Interviewer: What is the target?

Designer: It is a PepSY domain-containing protein from Chloroflexota, possibly a single domain of it, and the binder is a nanobody. Every structure and every shift in binding discussed here is computed, not measured.

Interviewer: The target sequence is: MSPSETASQAAQAELARRLNVSAEQIQVVSIESVEWPDASLGCPQPGQMYIQVITPGYKVTLSAAGQRYEVHTDLKGRAVMCR

The starting nanobody is: EVQLVESGGGVVQPGGSLRLSCVASRITFSLGLMAWYRQTPGNQRDWLATINIFGSTKYADSVKGRFTVSRDNAKNTVYLQMNSLRPEDTALYYCRDDVYDYWGQGTLVTVSS

Predicted starting complex, target first:
Amino acid sequence: MSPSETASQAAQAELARRLNVSAEQIQVVSIESVEWPDASLGCPQPGQMYIQVITPGYKVTLSAAGQRYEVHTDLKGRAVMCR
Amino acid sequence: EVQLVESGGGVVQPGGSLRLSCVASRITFSLGLMAWYRQTPGNQRDWLATINIFGSTKYADSVKGRFTVSRDNAKNTVYLQMNSLRPEDTALYYCRDDVYDYWGQGTLVTVSS
């Protein structure tokens, strides 16, 4: 499985959990390769410190019920959504 | 930064009805799994109802049949229709977005005899 396929599956799973829907109800709209500036994957929390290492990953745009959502990933299947 | 604002609270007699609204602003993407909670002084927030993006709902036993949650995704708004209100429903009511992990500031409902 390619890194982008791994990322899209991880992003779908994370969004499905947060929306309380099945992953099959979520469509991938786009996948963009990104080099995140640190381990926060572009979603830093106030007061949190992150290791300052360029972290390759993806910005995954998803659709469910006609609504759009964005999930950030690394190459290892870690997925986060920004607050 | 996402901001949730509840409104529609007030003073009502027992047996009355109120409709609460929760409007999201400053949202880049759509609302997700939304929930209503309430809190009385000295207690933890109690979960009341949840609604997902497809309109599927779940309710706490204490409010089933009296409260109805609904949503308007185009307006980024969630509603709580409260019927047959009782004095024990007096509380501060909050909405929450599980996708963004935000809470509103709450709207006060007082049911007085």

Where is the site?

Designer: It includes target R18, L19 and Q25 in helices, A64, Q67, R68 and Y69 in strands, and N20, V21, A65, M81, C82 and R83 in loops. Numbering runs sequentially along each chain, not by an antibody scheme. The starting nanobody has no reliable pose, and each mutant is made from the running best and compared with it.

Interviewer: What does Y100E do in the binder's CDR3?

Designer: The tyrosine has no contacts that can be assigned yet. Replacing its ring with an acidic side chain is expected to reduce affinity, so Y100 stays. The mutant's placement is also uncertain, which leaves the loss unexplained.

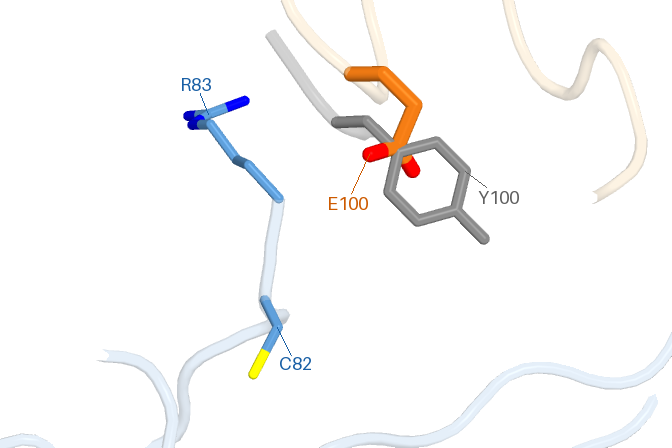
Binder Y100E near target C82 and R83, with the old side chain gray, the new one orange and target residues blue. Throughout, dashed lines are the polar contacts of just the one model drawn; some don't hold up in repeat predictions, and the text doesn't count them.

Interviewer: And L33S, in CDR1?

Designer: The leucine's partners are likewise unknown. Predicted affinity is higher with serine, and this becomes the running best. The nanobody now takes a definite pose, with S33 lying against target L19 and hydrogen-bonding to N20. A smaller side chain probably lets the surfaces approach.

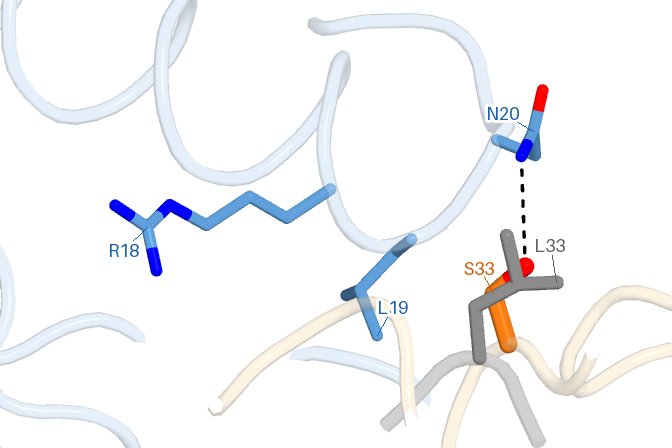
Binder L33S beside target R18, L19 and N20.

Interviewer: What about N52F, in CDR2?

Designer: The asparagine rests against target N20 and hydrogen-bonds to its backbone. Phenylalanine is expected to reduce affinity greatly and is dropped. No dependable pose remains, plausibly because the ring adds bulk and cannot make that bond.

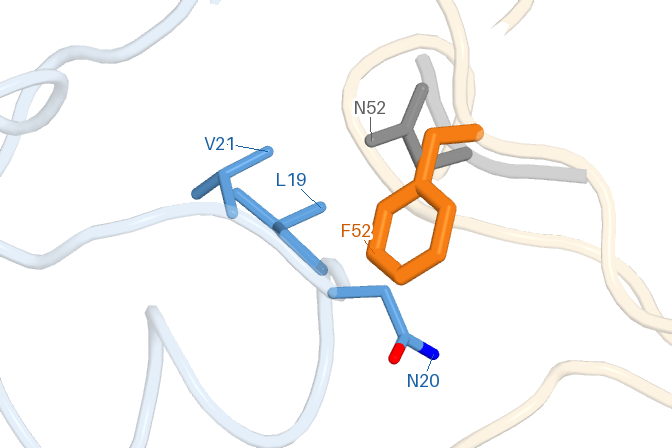
Binder N52F laid onto the earlier pose, with target L19, N20 and V21.

Interviewer: How does V99P fare in CDR3?

Designer: The valine touches target R18, L19, Y69 and M81, and its backbone hydrogen-bonds to R18. Predicted affinity is far lower, so V99 remains. The mutant cannot be placed reliably. Proline restricts the backbone and lacks an amide hydrogen, either of which could upset this loop's fit.

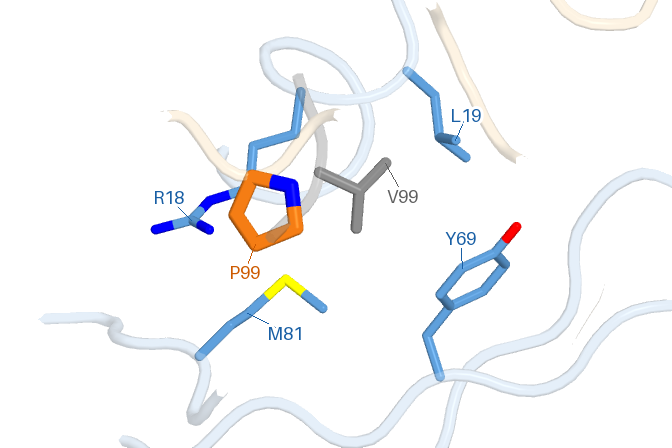
Binder V99P laid onto the earlier pose, with target R18, L19, Y69 and M81.

Interviewer: What happens with S30T and N52Y together?

Designer: Binder S30, in CDR1, makes a backbone hydrogen bond to target Q67, while binder N52 holds target N20. The pair is expected to reduce affinity sharply, and neither is kept. The pose becomes uncertain. The earlier phenylalanine result casts suspicion on the ring at 52, but this mutant cannot separate the two changes.

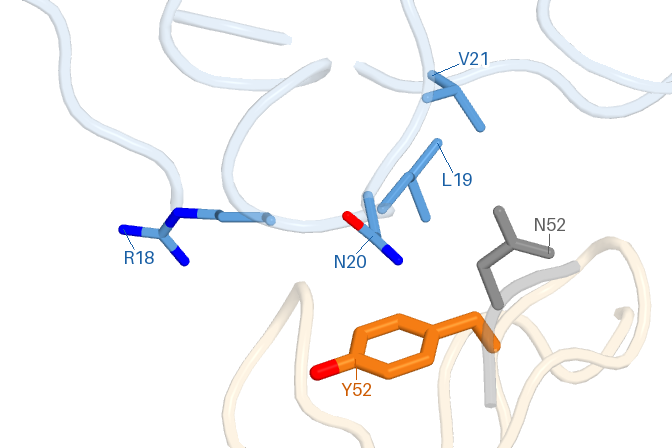
Binder N52Y near target R18, L19, N20 and V21.

Interviewer: And I53K, in CDR2?

Designer: The isoleucine sits against target L19 and A65. With lysine, predicted affinity is lower, and the running best stands. K53 keeps A65 but loses L19, and both it and binder S30 gain hydrogen bonds to target Q67. These apparently do not repay putting a charge beside a nonpolar patch.

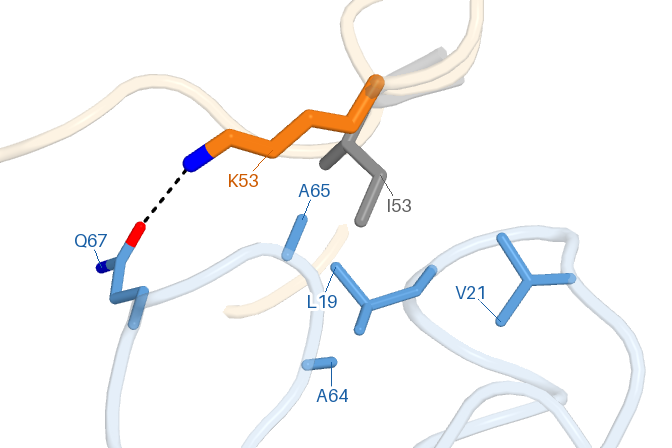
Binder I53K among target L19, V21, A64, A65 and Q67.

Interviewer: What does Y100I do?

Designer: The tyrosine now lies against target M81, with a backbone hydrogen bond to R83. Isoleucine is expected to reduce affinity and is set aside. It only grazes R83, and binder V99 loses target L19 and Y69, although binder S30 and L31 gain contacts with Y69. A short, branched side chain seems to seat CDR3 less well than the ring.

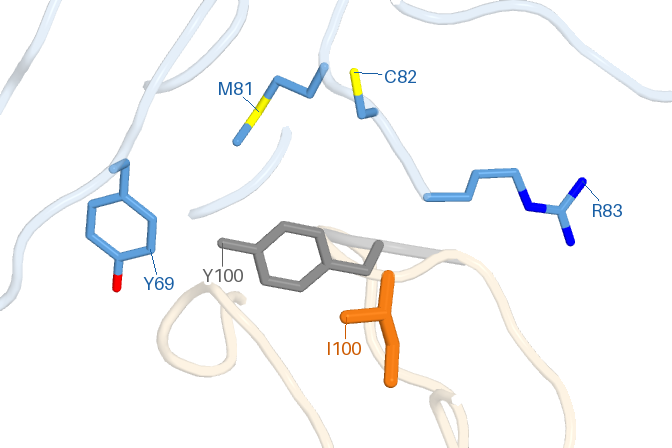
Binder Y100I with target Y69, M81, C82 and R83.

Interviewer: What about D98N, also in CDR3?

Designer: The aspartate only brushes target R18 and N20. Its neutral counterpart is expected to enhance affinity, so N98 joins S33 in the running best. The contacts remain just as faint and do not explain the gain. Possibly an amide is easier than a charge to withdraw partly from water.

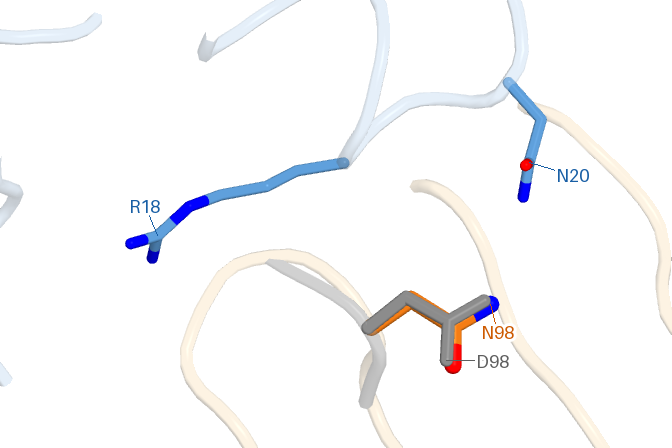
Binder D98N beside target R18 and N20.

Interviewer: And I53L?

Designer: In the current running best, the isoleucine contacts just target A65. Predicted affinity is higher with leucine, which is carried forward. It reaches target L19, A64, A65, Q67 and Y69. Elsewhere, binder K58 gains a hydrogen bond to target N20, and binder Y100 meets target C82. Leucine stays nonpolar, unlike lysine, and branches farther from the backbone than isoleucine, which probably suits this patch.

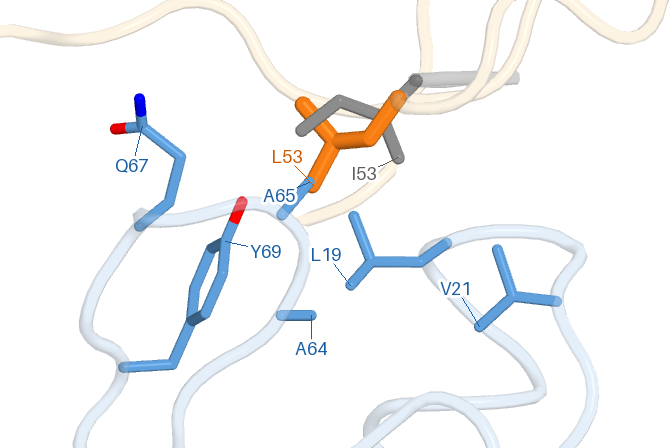
Binder I53L among target L19, V21, A64, A65, Q67 and Y69.

Interviewer: What if N98D puts the aspartate back?

Designer: Here the asparagine makes only glancing contact with target R18. The reversal is expected to reduce affinity, so N98 stays. Aspartate actually gains a hydrogen bond to target N20, yet both comparisons favor the amide. The cost of partly burying a charge may outweigh that bond.

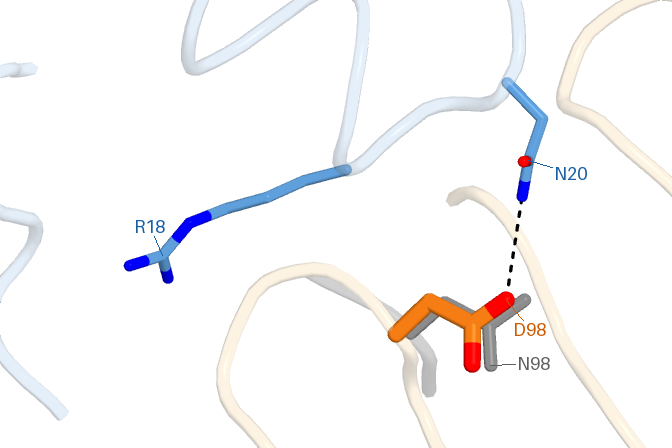
Binder N98D beside target R18 and N20.

Interviewer: How does N52R fare?

Designer: The asparagine touches target N20 and V21 and still bonds to the N20 backbone. Predicted affinity is much lower with arginine, which is discarded. No convincing pose emerges. Arginine can donate hydrogen bonds, so polarity alone seems insufficient, and asparagine's short reach probably matters.

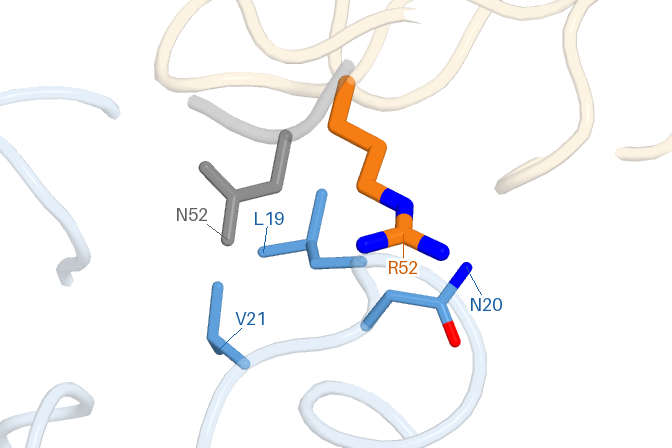
Binder N52R with target L19, N20 and V21.

Interviewer: What about G32H, in CDR1?

Designer: The glycine skims target L19 and Y69. Histidine is expected to reduce affinity and is not retained. It presses against both and hydrogen-bonds to Y69. Binder S33 gains a bond to the target R18 backbone, binder T50 meets target N20, and binder D101 forms a salt bridge with target R18, while binder Y100 loses target C82. With so much gained, the contacts do not readily explain the result.

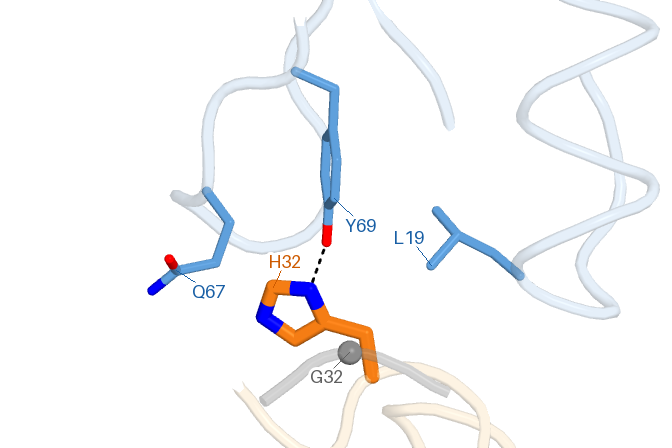
Binder G32H near target L19, Q67 and Y69.

Interviewer: And S33M?

Designer: At this stage the serine simply rests on target L19. Methionine gives a far lower predicted affinity, so S33 remains. M33 touches L19 and N20, and CDR3 gains hydrogen bonds to target R18 and R83. However, target N20 loses its packing with binder N52 and its bond to binder K58, and binder Y100 leaves target C82. Like the original leucine, methionine may be too large to let its neighbors settle.

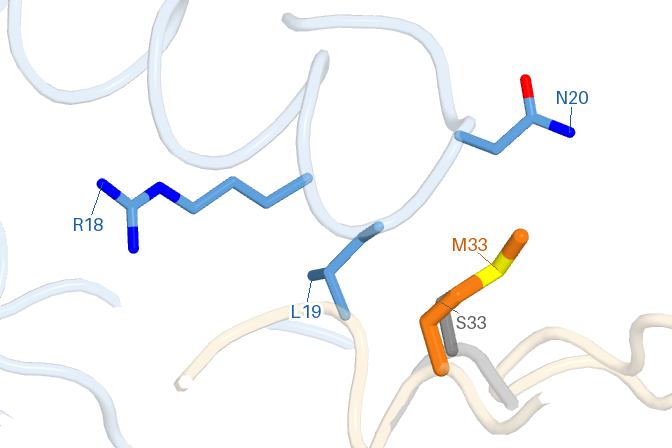
Binder S33M beside target R18, L19 and N20.

Interviewer: What does Y100M do?

Designer: The tyrosine covers target M81 and C82 and bonds through its backbone to R83. This change is expected to reduce affinity greatly, and Y100 is kept. Methionine contacts only R83, without the bond, and binder N52 loses target V21. Together with the isoleucine result, this suggests that a nonpolar chain cannot stand in for the broad ring.

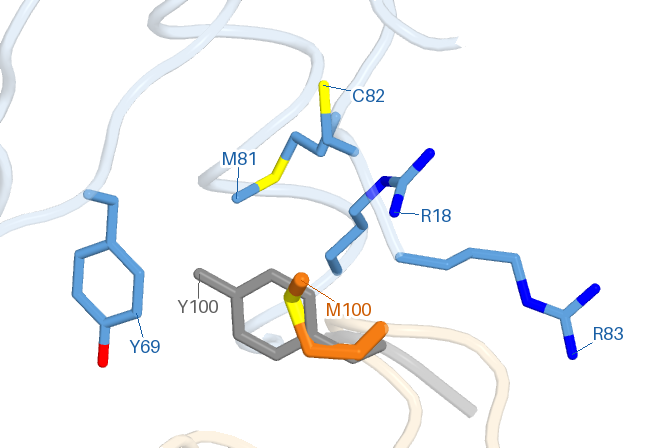
Binder Y100M with target R18, Y69, M81, C82 and R83.

Interviewer: How about S30P?

Designer: The serine is now only in light contact with target Q67. Predicted affinity is lower with proline, leaving the running best as it is. P30 sits more fully against Q67, so contact alone offers no explanation. Its rigid ring might constrain CDR1 unfavorably.

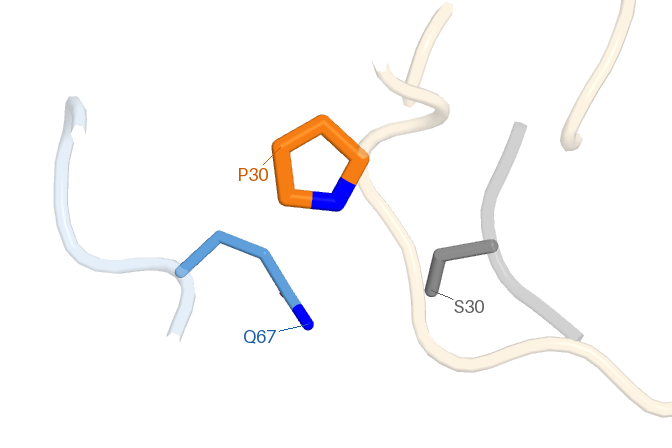
Binder S30P near target Q67, with the old binder laid onto the new pose.

Interviewer: What happens with L31Q and G32L together, in CDR1?

Designer: Binder L31 has no consistent partner, and G32 just grazes target L19 and Y69. The pair is expected to enhance affinity, and both enter the running best. Q31 lies against target Q67 and Y69, hydrogen-bonds to the R68 backbone, and bonds through its own backbone to Y69. Binder L32 makes no lasting contact.

Elsewhere, binder T50 meets target N20, binder Y100 rests on target R83, and target R18 gains a salt bridge with binder D101 while losing its packing with binder V99. Glutamine's amide engaging the target strand is a plausible reason for the gain, but leucine could be shaping the loop, so neither gets sole credit.

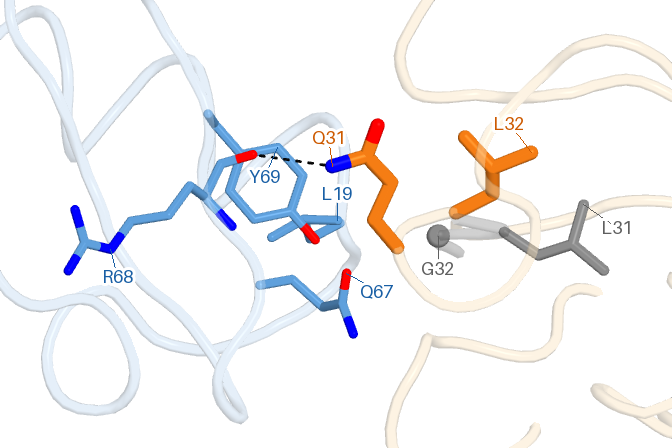
Binder L31Q and G32L with target L19, Q67, R68 and Y69.

Interviewer: And N52Y by itself?

Designer: The asparagine still contacts target N20 and V21, with its bond to the N20 backbone. Predicted affinity is far lower, and N52 stays. The pose is again unresolved. Tyrosine is therefore damaging even without S30T, probably because, like phenylalanine and arginine, it is too large to reproduce that close bond.

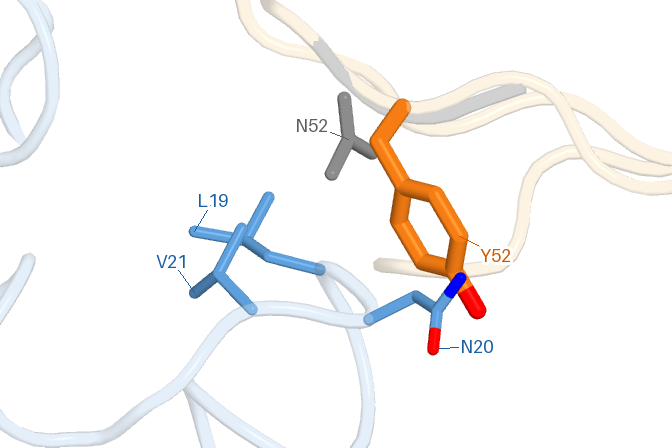
Binder N52Y laid onto the earlier pose, with target L19, N20 and V21.

Interviewer: Which design comes out best overall?

Designer: The one carrying L31Q, G32L, L33S, I53L and D98N. Its predicted affinity is far higher than the starting nanobody's, and its interface is modelled with confidence.

Its sequence is: EVQLVESGGGVVQPGGSLRLSCVASRITFSQLSMAWYRQTPGNQRDWLATINLFGSTKYADSVKGRFTVSRDNAKNTVYLQMNSLRPEDTALYYCRDNVYDYWGQGTLVTVSS

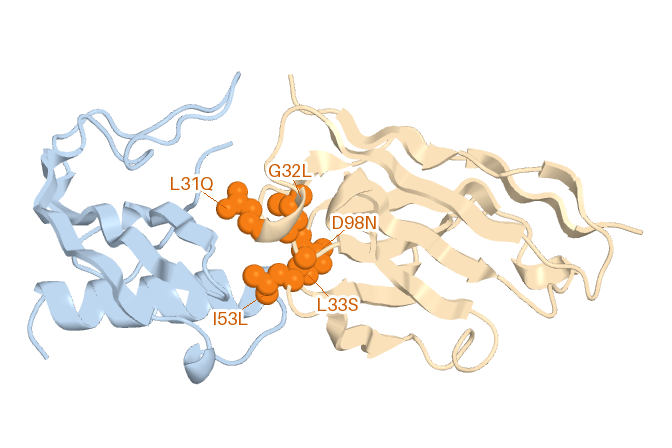
The whole final complex, with the target pale blue, the binder pale orange and side chains that differ from the start as orange spheres.

Interviewer: So what does this target want from a binder?

Designer: In CDR1, the predictions favor a small serine at 33 against target L19, and glutamine at 31, accompanied by L32, along the target strand from Q67 to Y69. Binder S30 adds a hydrogen bond to target Q67.

In CDR2, they favor a short amide at 52 for the target N20 backbone, and nonpolar leucine at 53, which ends up against target A64 and A65. Binder F54 covers target V21, Q25 and A65, though no mutant tests it.

In CDR3, they favor neutral asparagine at 98, valine at 99 against target Y69 and M81 with its backbone bonded to R18, and tyrosine at 100 across target M81 to R83. Binder D101 and Y102, also untested, add a salt bridge to target R18 and contact with R83, respectively.

The predictions argue against bulk at binder positions 33 and 52, lysine at 53, aspartate at 98, proline at 30 or 99, and giving up the ring at 100. Extra contacts alone do not ensure higher predicted affinity: size, shape and charge appear to matter more.